A site that combines an exposed strand edge with a greasy helix face poses a double chemical problem: a binder must satisfy backbone hydrogen bonds while covering nonpolar side chains bordered by charges. The target here, an IraD/Gp25-like domain-containing protein from Roseobacteraceae, presented such a site.

Target sequence: MAGLATTSLRRIDDAAHLEQSIADILMTPVGSRVMRRDYGSRLAEIVDQPMNGETVVDIFLATAEALAEWEPRFRARRVQVERAEAGRFDLVVEGDVAGVTRAVRTALGGGA

Starting 63-residue minibinder: QRWTLEFSDDPKEFVKEFRKYYKGRKVTLKELEKFVRLYLIKTGRPGSKKEMEEAIKEFLKEL

Structure prediction before any mutation:
Amino acid sequence: MAGLATTSLRRIDDAAHLEQSIADILMTPVGSRVMRRDYGSRLAEIVDQPMNGETVVDIFLATAEALAEWEPRFRARRVQVERAEAGRFDLVVEGDVAGVTRAVRTALGGGA
Amino acid sequence: QRWTLEFSDDPKEFVKEFRKYYKGRKVTLKELEKFVRLYLIKTGRPGSKKEMEEAIKEFLKEL
């Protein structure tokens, strides 16, 4: 858990921390971390594919798999792929954590 | 263009979502299995061969 001070349990809004975790999981390519090669998602492999119905289902599945593995507290209810074009798309994930509905927007591709 | 998936742990509702994505299209077993895998994830069931086979049967009942 990078970013947490070892001397304190900071009073971080659990929702904001969770949203950061979700965005990080989805944006981190599997195999890109030296110490956790299975961490992240395969969305980076998908973003360069033609944007069609098959690719979109792959996006949905990759999102669900990554969140189930790395953020199981989040119960996804809806996933949207928006503004999709060659090499990029926006992803909005809606779900529940501890009875509260949250939405997380992140972007895949498109460079730095 | 925008694409949306609604996740449900009710097999009837999940099959309605599947039908939305494949209306008027040829469906392969590979594509069916992707939706069954989504359903297993949503319901917290393991992705074992046994669970996949059982969930496929549940899906087919509702088609």

Binding was never measured, and all structures and outcomes described here were computed predictions.

The binder's first strand paired with target residues Arg77 to Val81, while its second helix lay across the target helix bearing Val57, Phe60 and Leu61. Every swap was made in the binder, and each design was compared with the baseline, the best design up to that point.

## Design 1: Strand and helix together

The swaps were leucine 5 to tryptophan, phenylalanine 7 to isoleucine, arginine 25 to glutamine and lysine 34 to histidine. Leu5 had touched target Phe60, Phe7 had bridged the target's helix and strand, Arg25 had grazed its Glu54, and Lys34 had paired with its Asp58. The combination was predicted to be severely damaging. No reliable binding arrangement emerged, so contacts could not explain the loss.

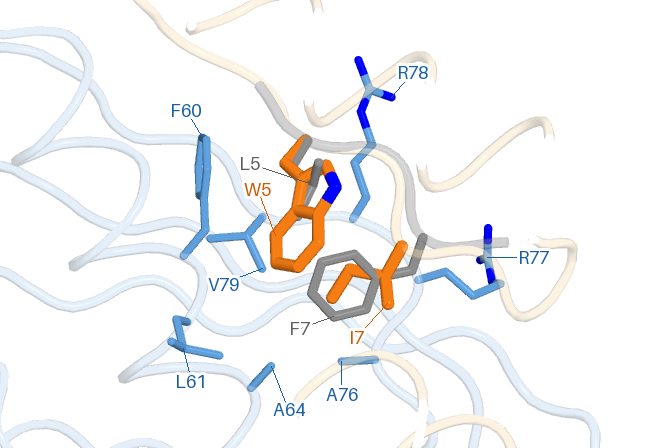
Phenylalanine 7 to isoleucine and leucine 5 to tryptophan, with old side chains gray, new ones orange, and target residues including Phe60 and Val79 blue. Each close-up shows one of several predicted models, with close polar atoms joined by dashes; the description keeps to bonds found in a majority of the models.

## Design 2: The amino terminus

This design changed glutamine 1 to phenylalanine, arginine 2 to glutamine and tryptophan 3 to methionine. Gln1 had scarcely met the target, Arg2 had touched its Glu82, and Trp3 had covered its Asn52, Gly53, Val56 and Val81. Predicted binding was greatly reduced. Phe1 reached target Met51, Val56 and Ala84, but Met3 kept only Val56 and the backbone bond to Val81. Losing the ring at position 3 may have outweighed the added packing.

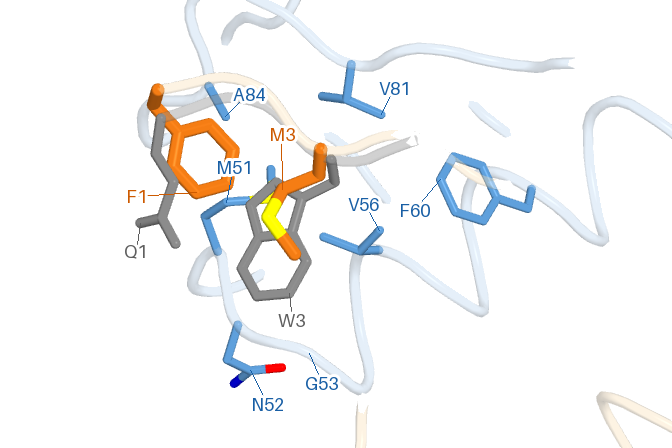
Tryptophan 3 to methionine and glutamine 1 to phenylalanine, near target Met51, Val56 and Val81.

## Design 3: Positions 3, 25, 37 and 38

Tryptophan 3 to glutamine came with arginine 25 to lysine, arginine 37 to leucine and leucine 38 to alanine. Arg37 and Leu38 had both rested on target Leu61, and Leu38 also on Phe60. The design ranked far worse and could not be placed with confidence. Stripping nonpolar surface from both strand and helix was a plausible cause.

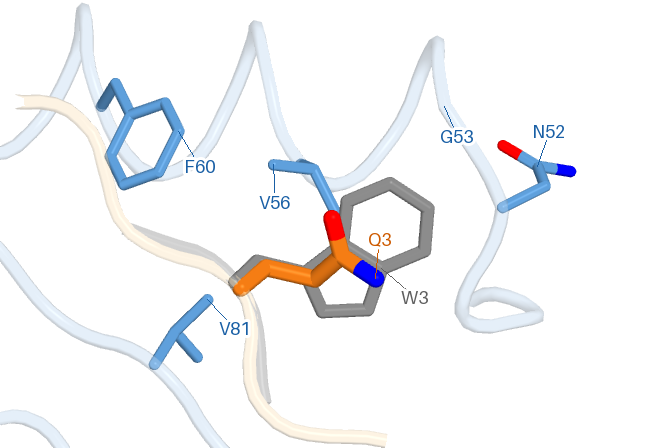
Tryptophan 3 to glutamine, beside target Asn52, Val56 and Val81.

## Design 4: The aromatic residues

The swaps were tryptophan 3 to tyrosine, phenylalanine 7 to leucine, glutamate 13 to aspartate and tyrosine 21 to phenylalanine. Trp3 and Phe7 had flanked the strand pairing, Tyr21 had touched target Phe60, and Glu13 had made no lasting contact. The result was a predicted gain, and this design became the baseline.

Tyr3 packed against target Val56, Val81 and Ala84, Phe21 spread over Val56, Val57 and Phe60, and Leu7 kept the backbone bond to Arg77. Binder Gln1 gained a backbone bond to target Ala84, and Lys34 a salt bridge to Glu54. Removing the hydroxyl at position 21 may have suited the nonpolar patch, although no swap was tested alone.

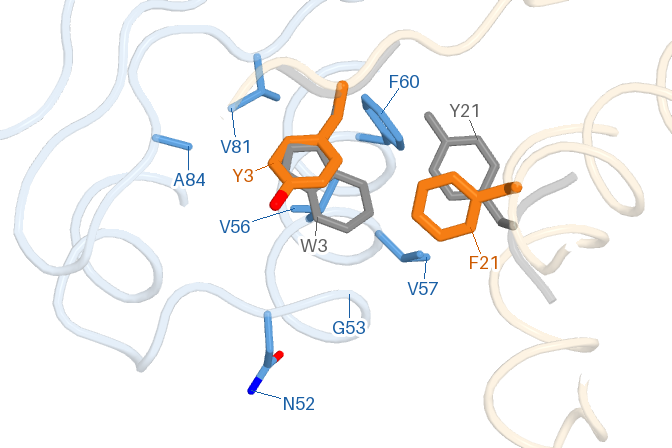
Tryptophan 3 to tyrosine and tyrosine 21 to phenylalanine, with target Val56, Val57, Phe60 and Val81.

## Design 5: Side-chain size

Tyrosine 3 to methionine, leucine 5 to serine and leucine 38 to alanine altered residues that had covered target Val56, Phe60 and Leu61. They were predicted to destabilize the complex greatly, and its geometry became uncertain. The smaller side chains probably buried too little of the target helix.

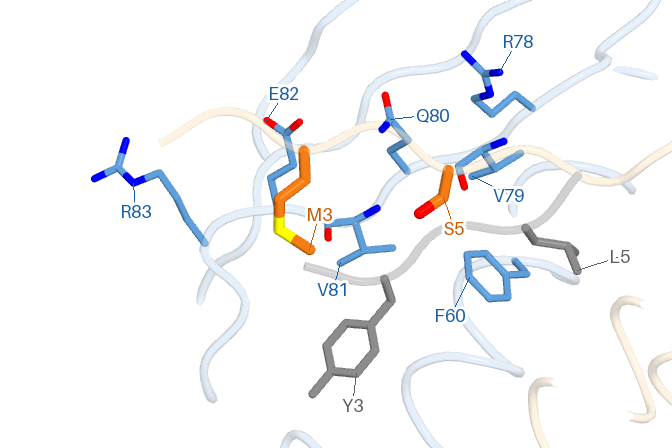
Tyrosine 3 to methionine and leucine 5 to serine, overlaid on the baseline's pose near target Phe60 and Val81.

## Design 6: Positions 7, 21, 30 and 41

This design combined leucine 7 to phenylalanine, phenylalanine 21 to arginine, lysine 30 to glycine and isoleucine 41 to valine. Leu7 had touched target Ala76 and Arg77, Phe21 the nonpolar patch, and Ile41 target Ala64 and Glu65; Lys30 had no steady partner. A large predicted loss followed. Phe7 recovered its original contacts, but Arg21 left target Val56 and Phe60 and bonded to the Gly53 backbone. A charge beside this greasy surface was probably costly, and glycine may have loosened the binder's helix.

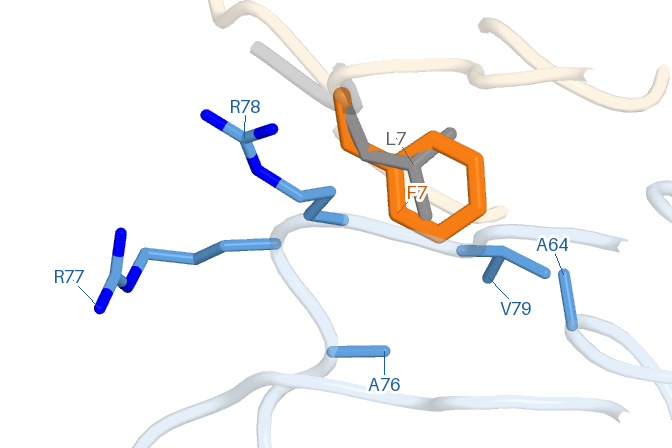
Leucine 7 to phenylalanine, among target Ala64, Ala76, Arg77 and Val79.

## Design 7: The helical face

The swaps were tyrosine 22 to glutamine, lysine 34 to arginine, leucine 38 to isoleucine and isoleucine 41 to valine. Tyr22 had brushed target Val57, while the others had lined the same target helix. The set was predicted to be tolerated, ranking about level, and was not carried forward. Ile38 and Val41 kept their predecessors' partners. Arg34 held target Asp58 but lost Glu54 and approached the target's Arg42, while binder Thr28 picked up Glu54. These small changes may have balanced out.

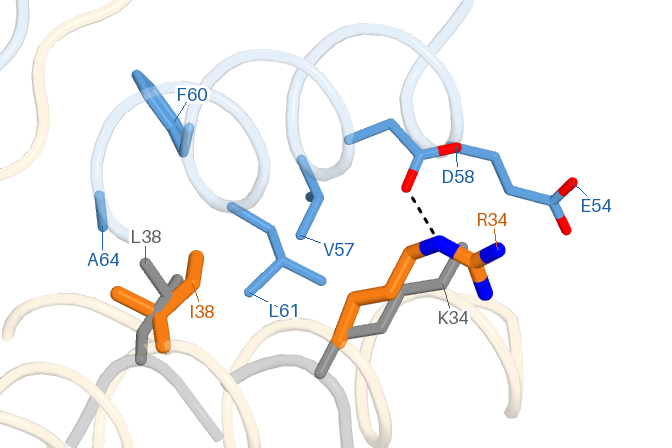
Lysine 34 to arginine and leucine 38 to isoleucine, facing target Glu54, Asp58, Phe60 and Leu61.

## Design 8: The interface leucines

Leucine 5 to phenylalanine, leucine 7 to phenylalanine and leucine 38 to glutamine came next. Leu5 and Leu38 had shared target Phe60, and Leu7 had lain against the target strand. Predicted binding fell sharply, leaving no dependable structure to inspect. A polar amide at position 38 could have been responsible, as could crowding by the added rings.

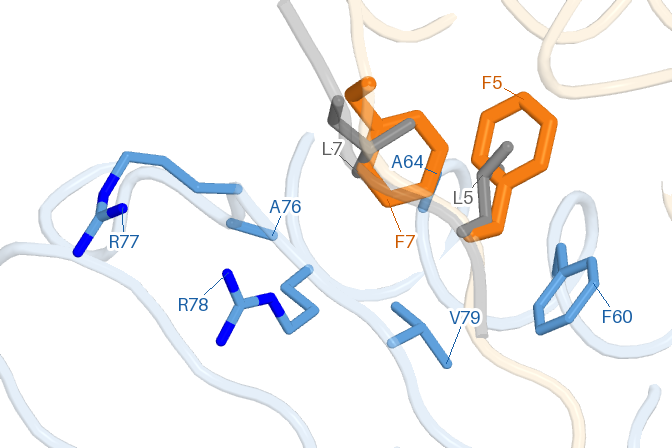
Leucine 7 to phenylalanine and leucine 5 to phenylalanine, near target Phe60, Ala76 and Val79.

## Design 9: Positions 1, 34 and 38

This design changed glutamine 1 to tyrosine, lysine 34 to histidine and leucine 38 to aspartate. On the target, Gln1 had bonded to the Arg83 and Ala84 backbone, Lys34 had paired with Glu54 and Asp58, and Leu38 had covered Phe60 and Leu61. It ranked far worse, with no trustworthy placement. Burying a carboxylate is expensive, and histidine was likely a poor substitute for lysine's charge.

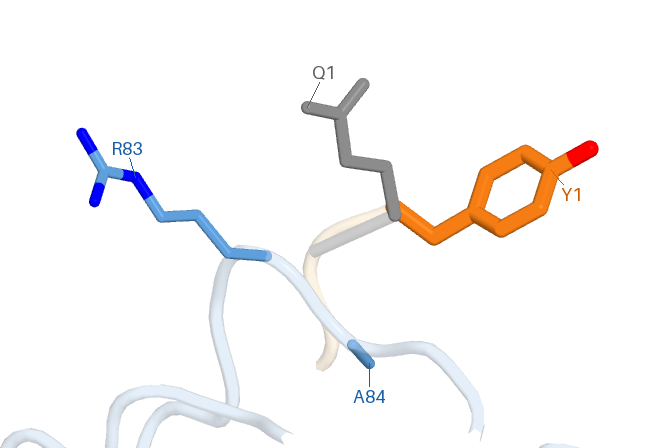
Glutamine 1 to tyrosine, beside target Arg83 and Ala84.

## Design 10: Positions 6, 7 and 34

The swaps were glutamate 6 to isoleucine, leucine 7 to isoleucine and lysine 34 to glycine. Glu6 had formed a salt bridge with target Arg78, Leu7 had touched Ala76 and Arg77, and Lys34 had engaged the target helix's acids. Predicted binding was reduced. Ile6 still touched target Arg78 and Ile7 still met Arg77, but the salt bridges from positions 6 and 34 were gone, suggesting that these charge pairs contributed.

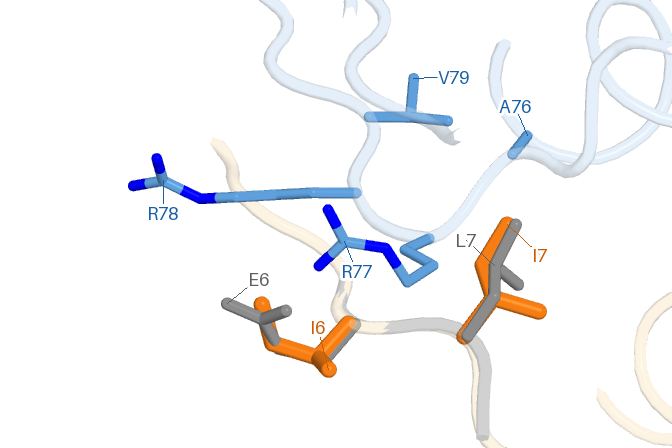
Leucine 7 to isoleucine and glutamate 6 to isoleucine, along target Ala76 to Val79.

## Design 11: Around target Phe60

Leucine 5 to phenylalanine was combined with lysine 12 to glutamate and leucine 38 to isoleucine. Both leucines had touched target Phe60, whereas Lys12 had no regular target contact. The swaps were predicted to be advantageous and were carried into a new baseline.

Phe5 and Ile38 preserved the earlier contacts, binder Phe35 now reached target Phe60, and Leu7 reached Val79. A tighter aromatic cluster around Phe60 was a reasonable explanation. Since Phe5 was accommodated here, the loss in design 8 more likely involved Gln38 or Phe7.

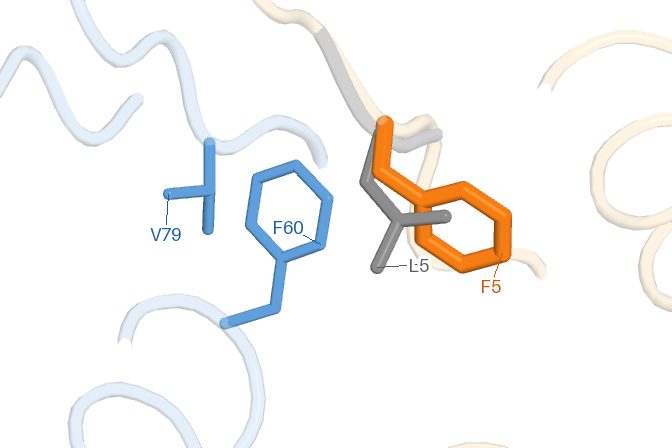
Leucine 5 to phenylalanine, with target Phe60 and Val79.

## Design 12: Positions 1, 5 and 42

This design changed glutamine 1 to leucine, phenylalanine 5 to alanine and lysine 42 to proline. Gln1 had bonded to the target's loop, Phe5 had met its Phe60, and Lys42 had bonded to its Ala76 backbone. The predicted loss was large. Leu1 kept the backbone bonds and Ala5 still touched Phe60, but Pro42 lost contact and binder Phe35 left Phe60. A cavity at position 5 and a helix distorted by proline were both possible causes.

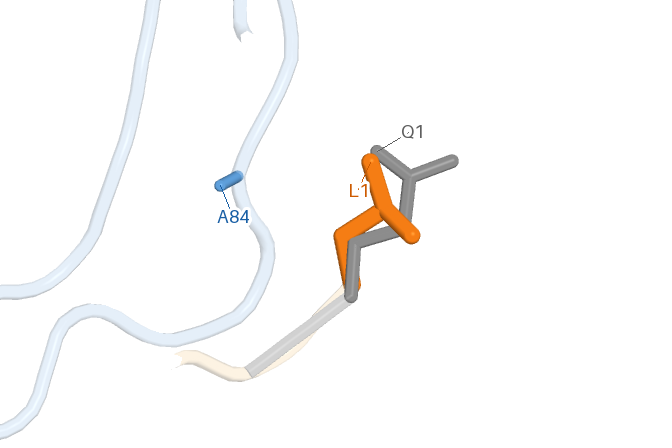
Glutamine 1 to leucine, next to target Ala84.

## Design 13: Across the interface

The swaps were arginine 2 to histidine, leucine 7 to glutamate, phenylalanine 35 to methionine and isoleucine 41 to valine. Their target partners had included Glu82, Val79, Phe60 and Ala64, respectively. The set was predicted to be very damaging and gave no credible pose. Val41 had been tolerated earlier, so suspicion fell more on the others, notably the charge at position 7 and the ring lost at 35.

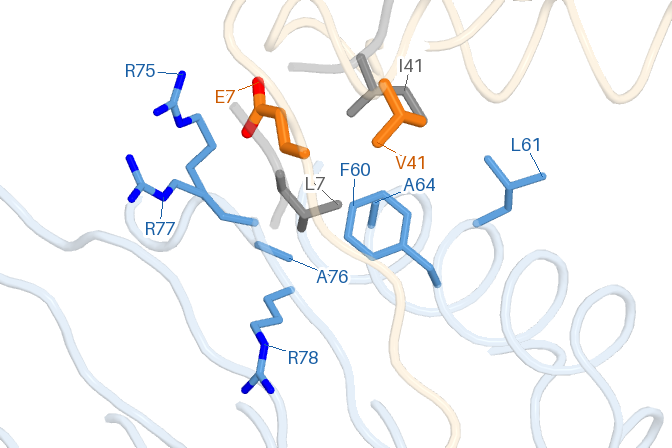
Leucine 7 to glutamate and isoleucine 41 to valine, near target Ala64, Arg75 and Ala76.

## Design 14: Positions 2, 3, 21 and 31

Arginine 2 to histidine came with tyrosine 3 to glutamine, phenylalanine 21 to histidine and glutamate 31 to leucine. Arg2 had paired with target Glu82, both rings had touched Val56, and Glu31 had sat near the target's like-charged Glu54. The design ranked much worse. Leu31 removed that repulsion, but His21 lost steady contact, Gln3 packed only against Val56, and binder Gln1 lost its backbone bonds. Polar side chains at 3 and 21 again seemed ill suited.

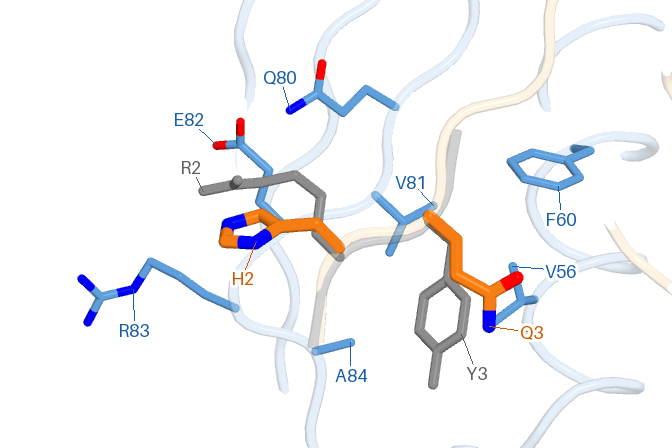
Tyrosine 3 to glutamine and arginine 2 to histidine, with target Val56, Val81 and Glu82.

## Design 15: Positions 5, 22 and 35

Phenylalanine 5 to methionine, tyrosine 22 to phenylalanine and phenylalanine 35 to valine altered the side chains around target Val57 and Phe60. Together they were predicted to destabilize the complex. Met5 retained Phe60 and Phe22 settled against Val57, but Val35 only grazed Val57 and missed Phe60. Reach and shape apparently mattered as well as nonpolar character.

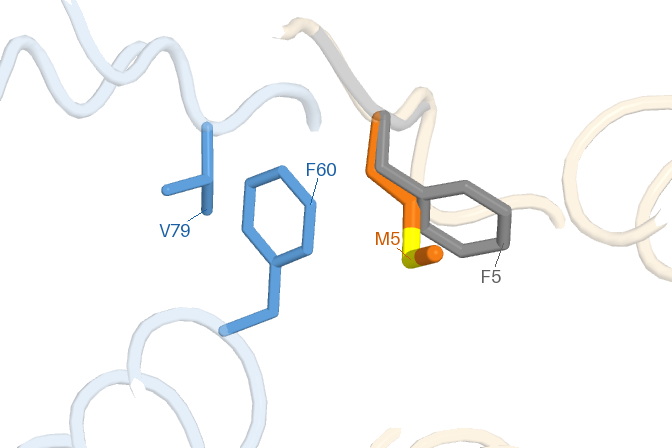
Phenylalanine 5 to methionine, beside target Phe60 and Val79.

## Design 16: Charges along the strand

The swaps were glutamine 1 to glutamate, arginine 2 to histidine and glutamate 6 to leucine. Gln1 had bonded to the target's loop, while Arg2 and Glu6 had formed salt bridges with its Glu82 and Arg78. A predicted loss resulted. The new residues stayed beside these partners, but the salt bridges vanished. As in design 10, removing Glu6 may have contributed.

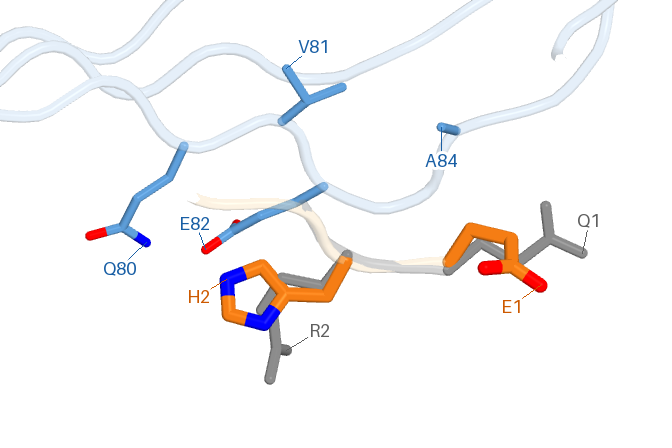
Glutamine 1 to glutamate and arginine 2 to histidine, near target Glu82 and Ala84.

## Design 17: Both ends of the chain

This design changed arginine 2 to asparagine, threonine 4 to histidine and glutamate 62 to leucine. Arg2 had paired with target Glu82, Thr4 had touched Arg78 and Gln80, and Glu62 had no steady partner. Predicted binding was improved, making this the baseline. Asn2 gave up the salt bridge but bonded to the backbone of target Arg83, and His4 kept threonine's partners. The new hydrogen bond may have helped, though an effect of His4 or Leu62 could not be excluded.

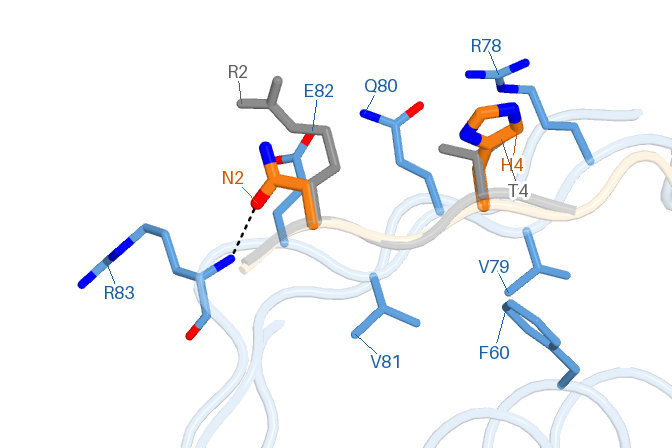
Threonine 4 to histidine and arginine 2 to asparagine, along target Arg78, Gln80, Glu82 and Arg83.

## Design 18: Acidic residues

Aspartate 9 to glutamate and aspartate 10 to asparagine accompanied glutamate 31 to valine. Only Glu31 had steadily touched the target, at Glu54. The design ranked worse. Val31 lost that contact and binder Leu7 left target Val79, yet Lys30 gained a salt bridge to Glu54 and Phe21 packed more widely. These mixed changes did not clearly explain the result.

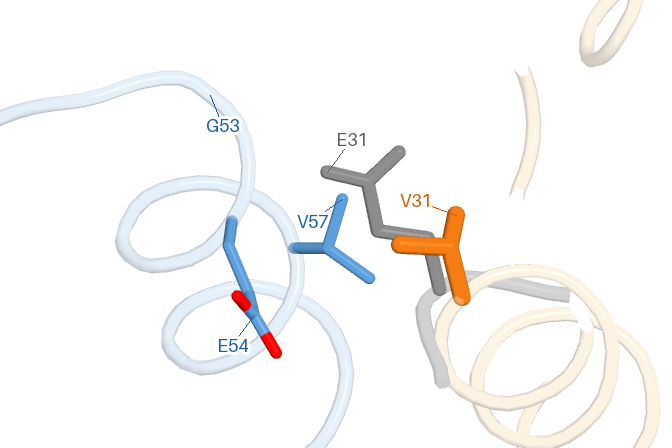
Glutamate 31 to valine, near target Gly53, Glu54 and Val57.

## What the predictions favored

Design 17 was the best overall and ranked far better than the start, carrying the swaps of designs 4, 11 and 17 in a confidently predicted interface.

Final sequence: QNYHFELSDDPEDFVKEFRKFYKGRKVTLKELEKFVRIYLIKTGRPGSKKEMEEAIKEFLKLL

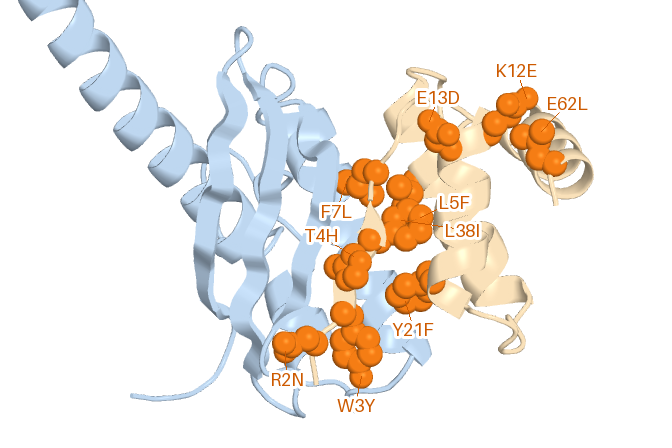
The final complex, with the target pale blue, the binder pale orange, and side chains that differ from the start as orange spheres.

The predictions favored a binder whose backbone paired with the target's strand edge through positions 3, 5 and 7, while nonpolar side chains enclosed target Phe60. The preferred set was tyrosine at 3, phenylalanine at 5, 21 and 35, leucine at 7, and isoleucine or leucine at 38. At the rim, they favored Glu6 opposite target Arg78 and Lys34 opposite target Glu54 and Asp58, whereas position 2 did not need a charge.

Designs with small or polar residues at the nonpolar positions, without the charges at 6 or 34, or with glycine or proline in the second helix ranked worse. Because swaps always came in groups, these preferences were inferred from combinations rather than shown residue by residue.